Scientist: The target is a bacterial FMN-binding protein, with this sequence: MPRSLLPLLTLLFLSWPTLLPAGGETVYQTPEAFLEQQFPDGVPEPDVVWLRGEVRETVKDILGHRYPSLRIRYWHKDGRSAWILDEIGKDLPITTGILVNAGRIEALRVLIFRESRGWEVRHEFFTDQFDQARLNEGHKLDRHIDNISGATLSVRAVTKLARLALYLDQWIRDDTQD

The starting antibody Fv, numbered sequentially along each chain, is: VH: QVQLVQSGAEVKKPGSSVKVSCKASGGTISKLVISWVRQAPGQGLEWMGWIAQKAEETNYAQKFQGRVIITADESSNTAYMELNSLKSEDTAVYYCAKNTDSAELGDYIDITIAFDIWGQGTMVTVSS VL: DIVLTQTPLSLPVSLGDQASISCRSSQSLLSKYGNTYLHWYLQKPGQSPKLLIYKVSNRFSGVPDRFSGSGSGTDFTLKISRVEAEDLGVYFCSQQDYFTPITFGAGTKLELK

Here is the predicted structure of the unmutated complex.
Amino acid sequence: MPRSLLPLLTLLFLSWPTLLPAGGETVYQTPEAFLEQQFPDGVPEPDVVWLRGEVRETVKDILGHRYPSLRIRYWHKDGRSAWILDEIGKDLPITTGILVNAGRIEALRVLIFRESRGWEVRHEFFTDQFDQARLNEGHKLDRHIDNISGATLSVRAVTKLARLALYLDQWIRDDTQD
Amino acid sequence: QVQLVQSGAEVKKPGSSVKVSCKASGGTISKLVISWVRQAPGQGLEWMGWIAQKAEETNYAQKFQGRVIITADESSNTAYMELNSLKSEDTAVYYCAKNTDSAELGDYIDITIAFDIWGQGTMVTVSS
Amino acid sequence: DIVLTQTPLSLPVSLGDQASISCRSSQSLLSKYGNTYLHWYLQKPGQSPKLLIYKVSNRFSGVPDRFSGSGSGTDFTLKISRVEAEDLGVYFCSQQDYFTPITFGAGTKLELK
């Protein structure tokens, strides 16, 4: 009896395809689940930031390259904005969900990780460093972010995305006042 | 949902210019990425360039750089392709096409991909 | 520019045949973001092209399940499990990876024997 249950349990784990990452990726949380967590009374209709003029140049400065789209989608309600953003770590993108409120990060979650190294950036000891972070002049964070040995490129990527989300939140709030 | 309706056929002399229109309905032209693609008789498809008016960006295929001007007018909901210094080799059907984006295909990262909606085409004949 | 080479250029069939069309690119189409932006279009006589398959294997809305796409890297295939009269026309593969110039294969004419 107990030996026949072990093979059944093994097959059960192999038969859960929704938990298997596509193309070698690891999904810690889906973008949909992140958005529902941040907006428990309903995810608002998305809006877009068109990457033109000043915003295009500032995004390039923050990332060190052009964002690979003409626009960035966001979800906004009651002064809070949510962003689902990608940045290459070493060779493949890290998908990160970021919630901004009143110009400060309220949540930062690594959602999808696609590389064999640098996965440590998903842990709370790293992501908690961004809690309540804001931008200074020059679009840098108001604090030092401690590196993780063996994950430097992933730390840089997530840090760039934190700066990007804070900048874009500032942009959409300033644009609506014009 | 979105539809693209193009201007009628044109006959042009070498050295002249042509301006083809592409009117959108079911969507706002300035919020679309509109490409122009041509097809010479019996030949394949050749991309010429695109416009994204809200992004304040145009992009031209190297072959047409300096001869093609792609514009859009939000008030008339119409995109335009102007091709200058026409040659007999420019005889073709000219299509406007809407690029999709990954948002319309269920992705959360907004990346421009394939042409999901095409205009009916505009025949431009360049002959002496 | 990325060159897409289609084979065959002409594919005569009988209705009900299985058909297979190849598209080969001059370089890998796998993007940095893990996607492959290789698409298939059908142009029927006297009509505009219509999207069939996007990102290698995804059927566009309204495309019958007898159409399937596959491939990776540089080698891609469109298959039609049972050709119907409405499937006749010219098939084009196309690529676009972010802001790269868009290119097309030369086309494959699917026609009756």
């Amino acid at each position: 009896m107990p030996r026949s249950l072990l093979p059944l349990l093994t097959l059960l784990f192999l038969s859960w395809p929704t938990l298997l990452p596509a193309g070698g990726e690891t999904v810690y949380q889906t973008p949909e689940a992140f958005l529902e967590q941040q907006f428990p009374d309903g995810v608002p209709e998305p809006d877009v930031v068109w990457l033109r003029g000043e915003v295009r140049e500032t995004v390039k400065d923050i990332l060190g390259h052009r964002y690979p789209s003409l626009r960035i989608r966001y979800w906004h309600k009651d002064g809070r904005s949510a962003w689902i953003l990608d940045e290459i770590g070493k060779d493949l993108p890290i998908t990160t969900g970021i919630l901004v409120n009143a110009g400060r990060i309220e949540a930062l979650r690594v959602l999808i990780f696609r590389e064999s190294r640098g996965w440590e950036v998903r842990h709370e000891f790293f992501t908690d460093q961004f809690d309540q972070a804001r931008l200074n002049e020059g679009h840098k964070l108001d604090r030092h972010i401690d590196n993780i040995s063996g994950a430097t490129l992933s730390v840089r990527a997530v840090t760039k995305l934190a700066r990007l989300a804070l900048y874009l939140d500032q942009w959409i709030r300033d644009d609506t006042q014009d | 949902q979105v539809q693209l309706v193009q201007s009628g056929a044109e006959v042009k002399k070498p050295g002249s210019s042509v301006k083809v229109s592409c009117k959108a309905s079911g969507g706002t032209i300035s919020k679309l990425v509109i490409s122009w693609v041509r097809q010479a008789p019996g030949q394949g498809l050749e991309w010429m360039g695109w416009i994204a008016q809200k992004a304040e960006e145009t992009n031209y295929a190297q072959k047409f750089q300096g001869r093609v001007i792609i514009t859009a007018d939000e008030s008339s909901n119409t995109a335009y392709m102007e091709l200058n210094s026409l040659k007999s080799e420019d005889t073709a059907v000219y299509y406007c096409a809407k690029n999709t984006d990954s948002a319309e295909l269920g992705d959360y990262i907004d990346i421009t991909i394939a042409f999901d909606i095409w205009g009916q085409g505009t025949m431009v004949t360049v002959s002496s | 520019d990325i060159v897409l080479t289609q084979t065959p250029l002409s594919l005569p069939v009988s209705l009900g045949d299985q058909a297979s069309i190849s598209c080969r690119s001059s370089q890998s189409l796998l993007s940095k973001y893990g996607n492959t932006y290789l698409h298939w279009y059908l142009q029927k006589p006297g009509q505009s092209p219509k999207l069939l398959i996007y990102k290698v294997s995804n059927r566009f809305s309204g495309v019958p399940d007898r159409f399937s796409g596959s491939g990776s890297g540089t080698d891609f295939t469109l298959k039609i499990s049972r050709v119907e009269a409405e499937d006749l026309g010219v098939y084009f593969c196309s690529q676009q990876d972010y802001f790269t110039p868009i290119t097309f294969g030369a086309g494959t004419k699917l026609e009756l024997k």

Every structure and binding outcome we discuss is a computational prediction, not a measurement.

The first mutant is VH K31D, in CDR-H1, where the lysine only grazes target W50 and R71. Does binding rise?

Colleague: Yes, it is predicted to rise. The aspartate grazes the same residues, so new contacts don't explain the gain. Trading a positive charge for a negative one near target R71 plausibly removes some repulsion. This becomes the working design.

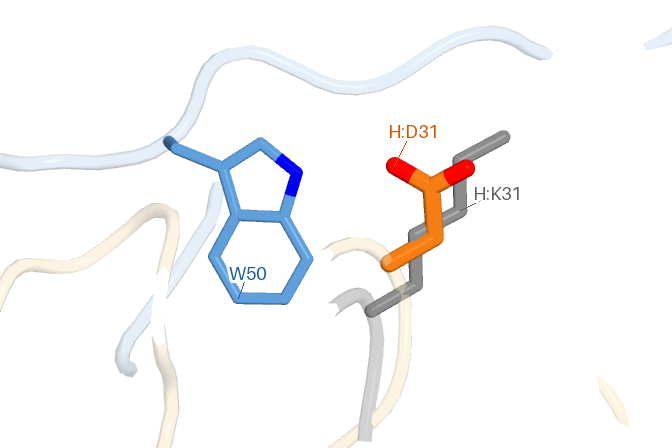
VH K31D beside target W50, with the old side chain in gray, the new one in orange and the target in blue. Dashes in these pictures mark polar contacts in a single prediction; the text goes by what most predictions agree on, which may be fewer bonds.

Scientist: Next come VH I111H and T112L in CDR-H3. The isoleucine brushes target P68 and S69, and the threonine brushes target L70 and R71. Does the pair make a weaker binder?

Colleague: Not weaker; stronger, in fact, according to the prediction. VH L112 now rests against target L70, while VH H111 only skims target P68, and VL Y98 loses a hydrogen bond to target R66. Leucine meeting leucine is an appealing hydrophobic explanation, but the substitutions arrive together, so neither gets sole credit. Both carry forward.

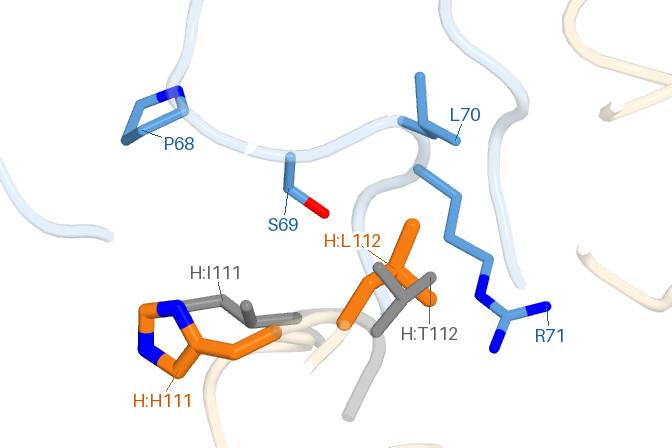
VH T112L and I111H with target P68, S69, L70 and R71.

Scientist: In CDR-H2, VH E56 lies against target R52 and forms a salt bridge with it. Tighter or looser binding after E56D?

Colleague: Neither, really, in the prediction. The shorter aspartate keeps both the packing and the salt bridge, although VH K54 loses a backbone hydrogen bond to target R52. Either acid seems to serve here. The working design stays as it is.

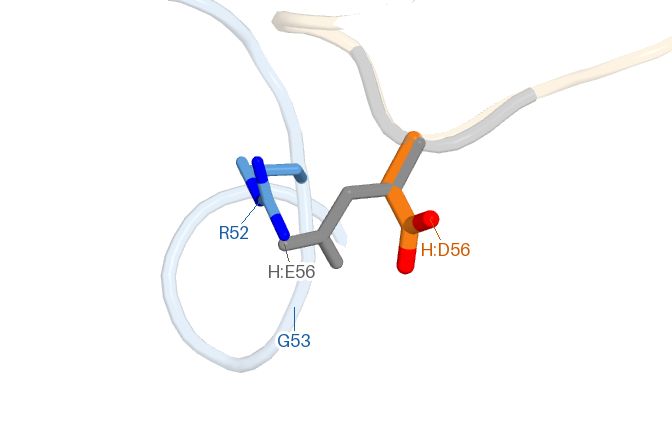
VH E56D with target R52 and G53.

Scientist: Back in CDR-H3, VH N99 has no lasting contact with the target, and VH H111 just skims target P68. How would N99F with H111G change engagement?

Colleague: Predicted engagement is about unchanged. The phenylalanine makes no lasting contact either, and the glycine brushes target S69. VH D110 trades a backbone hydrogen bond to target S69 for a bond to the backbone of target R73, while VH V33 picks up target L70 and VL Y33 picks up target D86. These shifts seem to bring no net benefit, and the pair isn't adopted.

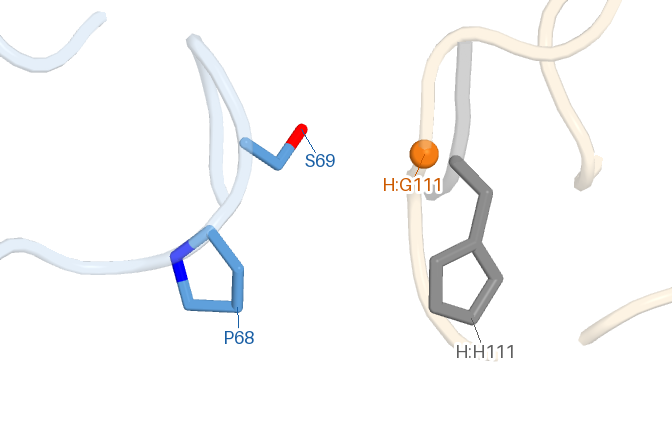
VH H111G with target P68 and S69.

Scientist: Now combine VH E56D, N99F and H111G with VL S31D in CDR-L1. The glutamate pairs with target R52, the histidine skims target P68, and the asparagine and serine have no steady partners. Would that hurt how the binder sticks?

Colleague: No, it should help, going by the prediction. VH D56 still lies against target R52, without the salt bridge. VH F99 and VL D31 make no steady contact, and VH G111 brushes target S69. VH D110 gains packing and a backbone bond with target R73, and VH V33 meets target L70. Meanwhile, VH D101 loses a salt bridge to target R73, and VL F99 leaves target R66.

VL S31D is the only new ingredient, and extra negative charge could suit this arginine-rich surface. But it isn't tested alone, so the gain may depend on the combination. All four enter the working design.

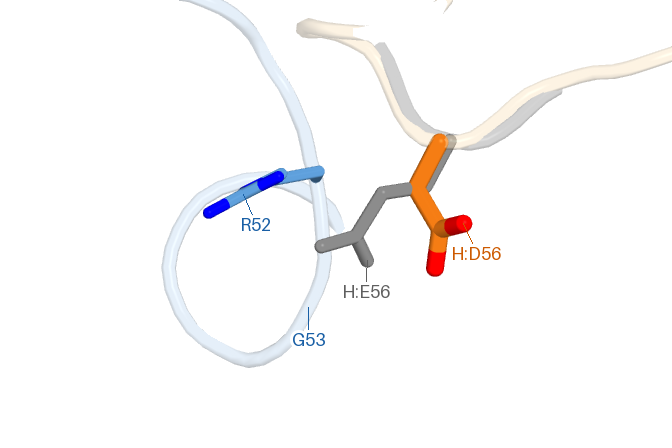
VH E56D, one of this mutant's substitutions, with target R52 and G53.

Scientist: VH Y108 in CDR-H3 spreads across target P31, E32, L35, W75 and I84. VL Y33 in CDR-L1 sits against target P68 and I88. Is VH Y108P with VL Y33F worth synthesizing if I want tighter binding?

Colleague: No, it is predicted to bind worse. The proline retains only target P31, and VH D110 loses its hydrogen bonds to target S69 and R73. VL F33 keeps the old contacts and adds target D86 and P93. The likelier culprit is therefore the proline, which can't cover a broad, mostly hydrophobic patch and may also distort the loop. Neither substitution is kept.

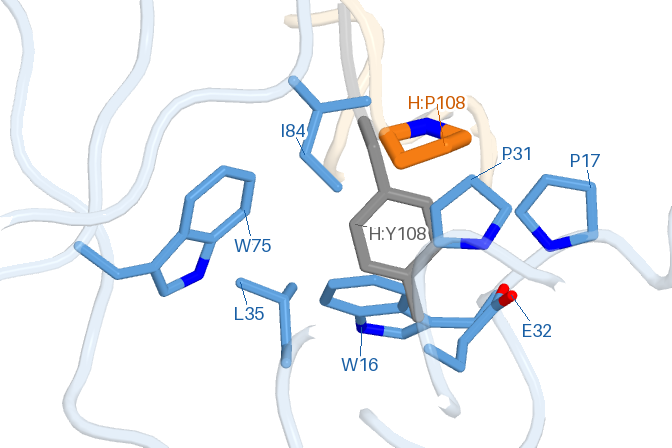
VH Y108P with target residues including P31, E32, L35, W75 and I84.

Scientist: VH G111 makes only glancing contact with target S69. Does binding rise if G111I restores the starting isoleucine?

Colleague: No, predicted binding falls. The isoleucine barely reaches target S69 either, and neighboring VH D110 loses its bond to the backbone of target R73. A beta-branched side chain may constrain the loop unfavorably. Size alone is a doubtful explanation, since histidine did about as well as glycine in an earlier background. Glycine stays.

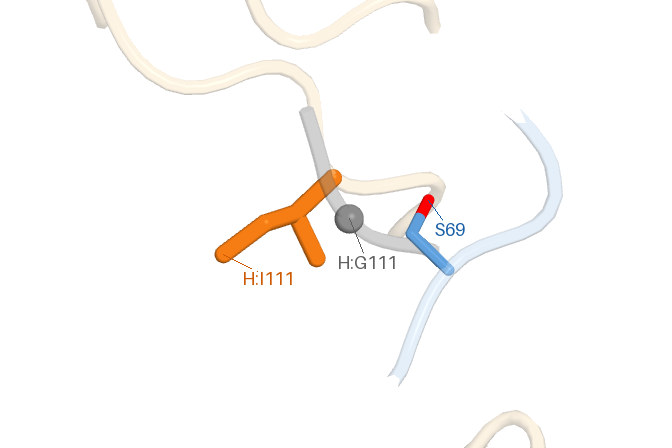
VH G111I beside target S69.

Scientist: VH E57 in CDR-H2 forms salt bridges with target R56 and R66, and VH Y108 covers the patch around target W75. Would E57R with Y108G make a weaker binder?

Colleague: Yes, a much weaker one in the prediction. The arginine packs against target R56 and L70, but puts positive charge next to target R56 and R66. The glycine has no lasting contact at all. VH A55 also loses its backbone bond to target R56, and VH I109 leaves target I84. Charge repulsion and the missing ring could both contribute, and this mutant can't separate them. It is set aside.

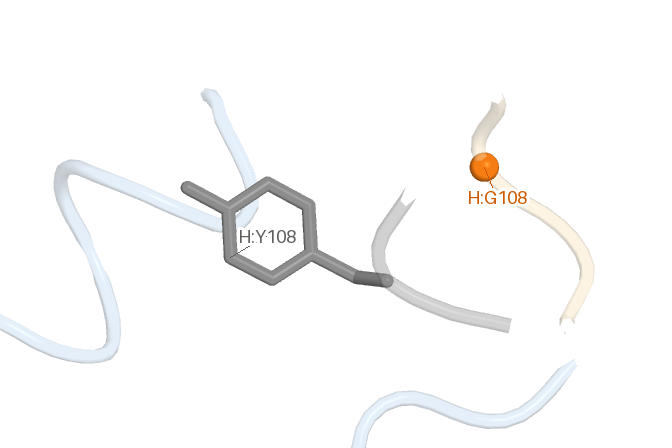
VH Y108G, with the old binder laid onto the new pose and no target residue near enough to be drawn.

Scientist: Take VH Y108R, G111T and L112V, plus VL F99V in CDR-L3. The tyrosine covers the target W75 patch, the glycine brushes target S69, the leucine meets target L70, and the phenylalanine rests on target P68. Tighter or looser?

Colleague: Far looser, as modelled. VH R108 holds only target P31 and comes near the like-charged target R114. VH T111 still just brushes target S69, VH V112 hardly reaches target L70 and R71, and VL V99 loses its contact. VH V33 and I109 also slip off target L70 and I84, respectively. The combined loss of hydrophobic packing probably matters, though I can't apportion it. None of these carries forward.

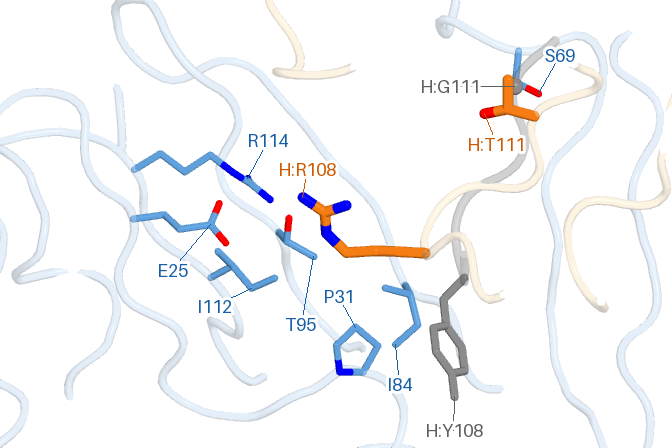
VH Y108R and G111T with target residues including P31, S69, I84 and R114.

Scientist: In the working design, VL Y98 in CDR-L3 hydrogen-bonds to target R66 and leans on target L70. How would Y98K change engagement?

Colleague: It leaves predicted engagement about the same. The lysine gives up both contacts and lies against target P68, while VL F99 gains target R66. Either those compensate or the tyrosine contributes little. The working design keeps it.

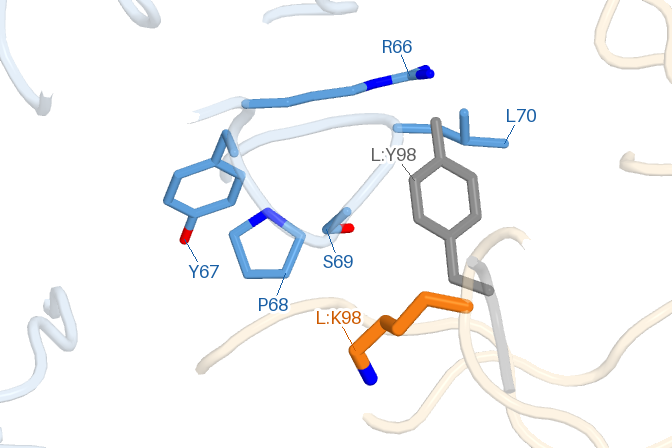
VL Y98K beside the target stretch from R66 to L70.

Scientist: Its neighbor VL F99 rests on target P68. Would F99M hurt?

Colleague: No, the prediction shows no real effect. The methionine makes no steady contact, which suggests the ring's contact with target P68 is dispensable. With nothing gained, phenylalanine stays.

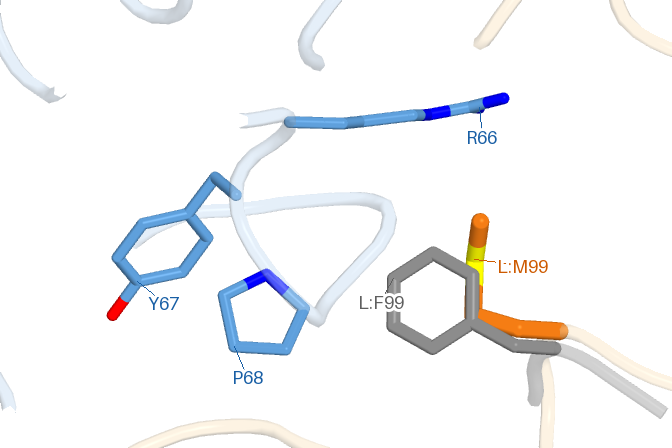
VL F99M with target R66, Y67 and P68.

Scientist: Return to VL Y98, with its bond to target R66 and contact with target L70. Is Y98I worth synthesizing for tighter binding?

Colleague: Probably not; predicted binding looks unchanged. Isoleucine keeps target L70 but can't form the hydrogen bond. VL F99 gains target R66 and S69, while VH Y108 leaves target I84 and VH D110 loses its hydrogen bonds to target S69 and R73. So position 98 looks tolerant, and those VH D110 bonds can't by themselves account for the earlier declines. The working design is unaltered.

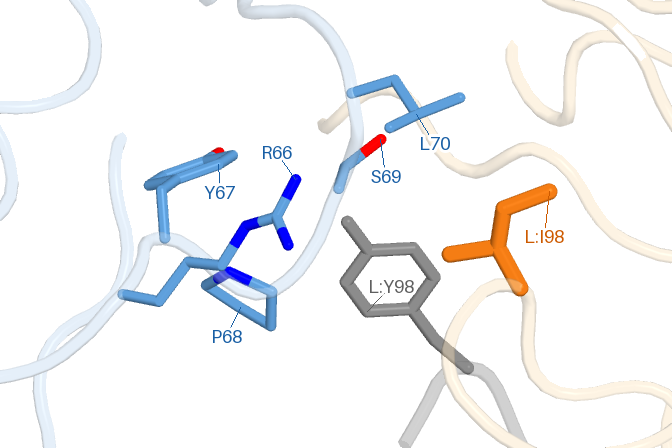
VL Y98I with target R66, Y67, P68, S69 and L70.

Scientist: Now VH A52I, D56N and D110W, with VL G34L. In CDR-H2, the alanine contacts target L70 and the aspartate target R52. VH D110 forms salt bridges with target R71 and R73 and hydrogen bonds with target S69 and R73. The CDR-L1 glycine grazes target L92. Does binding rise?

Colleague: No, it is predicted to fall sharply. VH W110 lies against target Y67, P68, S69 and D86, with no salt bridges, and VH N56 scarcely reaches target R52. VH I52 adds target W50, and VL L34 packs against target L92 and P93. However, VH V33 and A55 both lose target L70. The added bulk apparently can't make up for removing acids that face arginines, and it may displace existing contacts. No single substitution can be blamed, and none is kept.

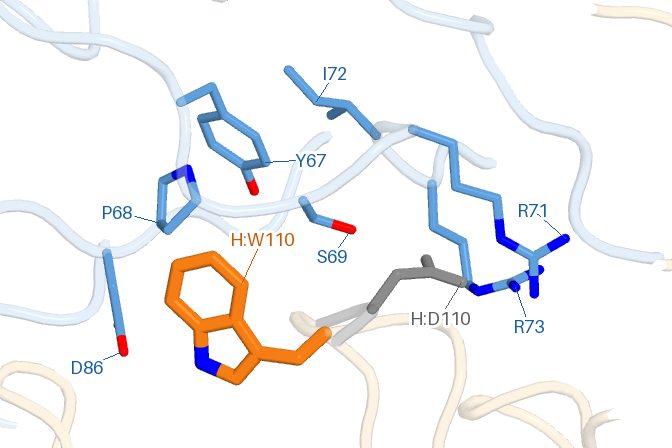
VH D110W with target residues including Y67, P68, S69, R71, R73 and D86.

Scientist: Consider VH Q53Y, A55K, D110F and L112I. In CDR-H2, the glutamine grazes target R52, while the alanine sits against target W50 and L70 and bonds through its backbone to target R56. The aspartate pairs with target R71 and R73, and the leucine meets target L70. Is this a weaker binder?

Colleague: Yes, it is predicted to be far weaker. VH Y53 finds no steady partner, and VH I112 keeps target L70. VH K55 holds target W50 and L70 and adds target L51, but brings positive charge near target R56. VH F110 retains only the backbone bond to target S69, and VH E57 loses its salt bridge to target R66. Poorer charge matching is a reasonable inference, though no substitution is isolated. The working design stands.

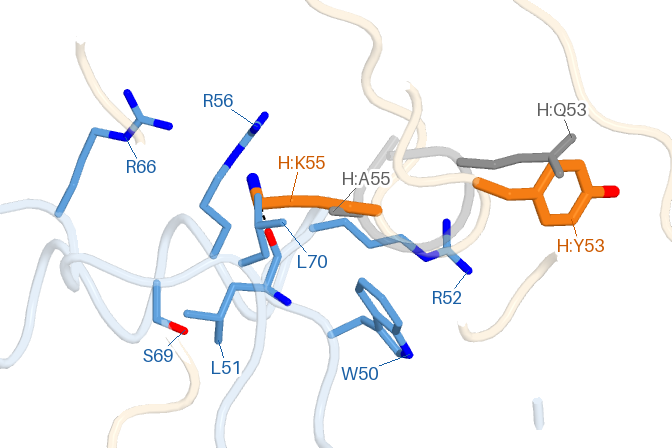
VH A55K and Q53Y with target residues including W50, L51, R52, R56 and L70.

Scientist: What about VL Y33F alone, where the tyrosine sits against target P68 and I88? Tighter or looser?

Colleague: Neither, as predicted. Phenylalanine keeps both contacts and adds target P93, so the hydroxyl seems unnecessary. That also points to VH Y108P as the cause of the decline when the two were paired. Tyrosine stays.

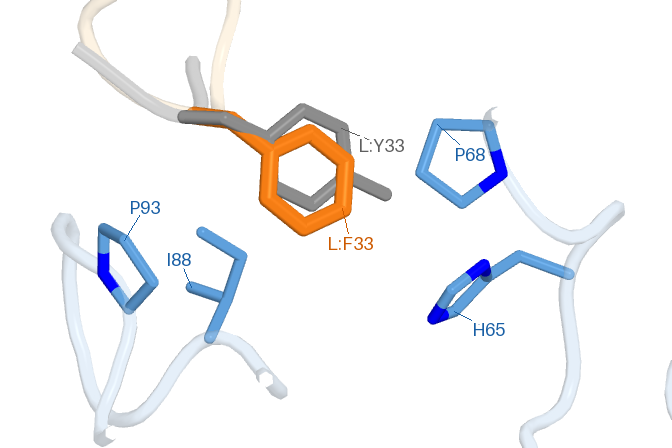
VL Y33F with target H65, P68, I88 and P93.

Scientist: Which design comes out best overall?

Colleague: The working design, carrying VH K31D, E56D, N99F, H111G and T112L with VL S31D. It is predicted to bind far better than the start, with a confidently modelled interface. Its sequence is: VH: QVQLVQSGAEVKKPGSSVKVSCKASGGTISDLVISWVRQAPGQGLEWMGWIAQKADETNYAQKFQGRVIITADESSNTAYMELNSLKSEDTAVYYCAKFTDSAELGDYIDGLIAFDIWGQGTMVTVSS VL: DIVLTQTPLSLPVSLGDQASISCRSSQSLLDKYGNTYLHWYLQKPGQSPKLLIYKVSNRFSGVPDRFSGSGSGTDFTLKISRVEAEDLGVYFCSQQDYFTPITFGAGTKLELK

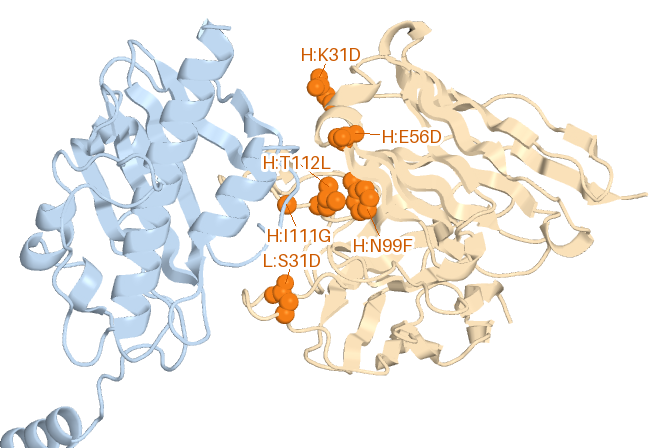
The whole final complex, with the target in pale blue, the binder in pale orange and side chains that differ from the start as orange spheres.

Scientist: So what does this target want from a binder?

Colleague: The predictions favor acids facing its arginines: VH E57 at target R56 and R66, VH D101 at target R71, and VH D110 at target R71 and R73. They also prefer aspartate to lysine at VH 31, and accept either acid at VH 56.

For packing, they favor tyrosine at VH 108, spanning target P31, E32, L35, W75 and I84, with VH I109 alongside. Target L70 gathers nonpolar side chains from VH V33, W50, A52, A55 and L112. Glycine is preferred to isoleucine at VH 111. VL 33 accepts either tyrosine or phenylalanine, and VL 98 and 99 tolerate changes without gaining from them.

They argue against positive charge at VH 55 or 57, losing the ring at VH 108, and swapping VH D110 for an aromatic. Those warnings come from mutants with several substitutions, so the overall pattern is firmer than the verdict on any one position.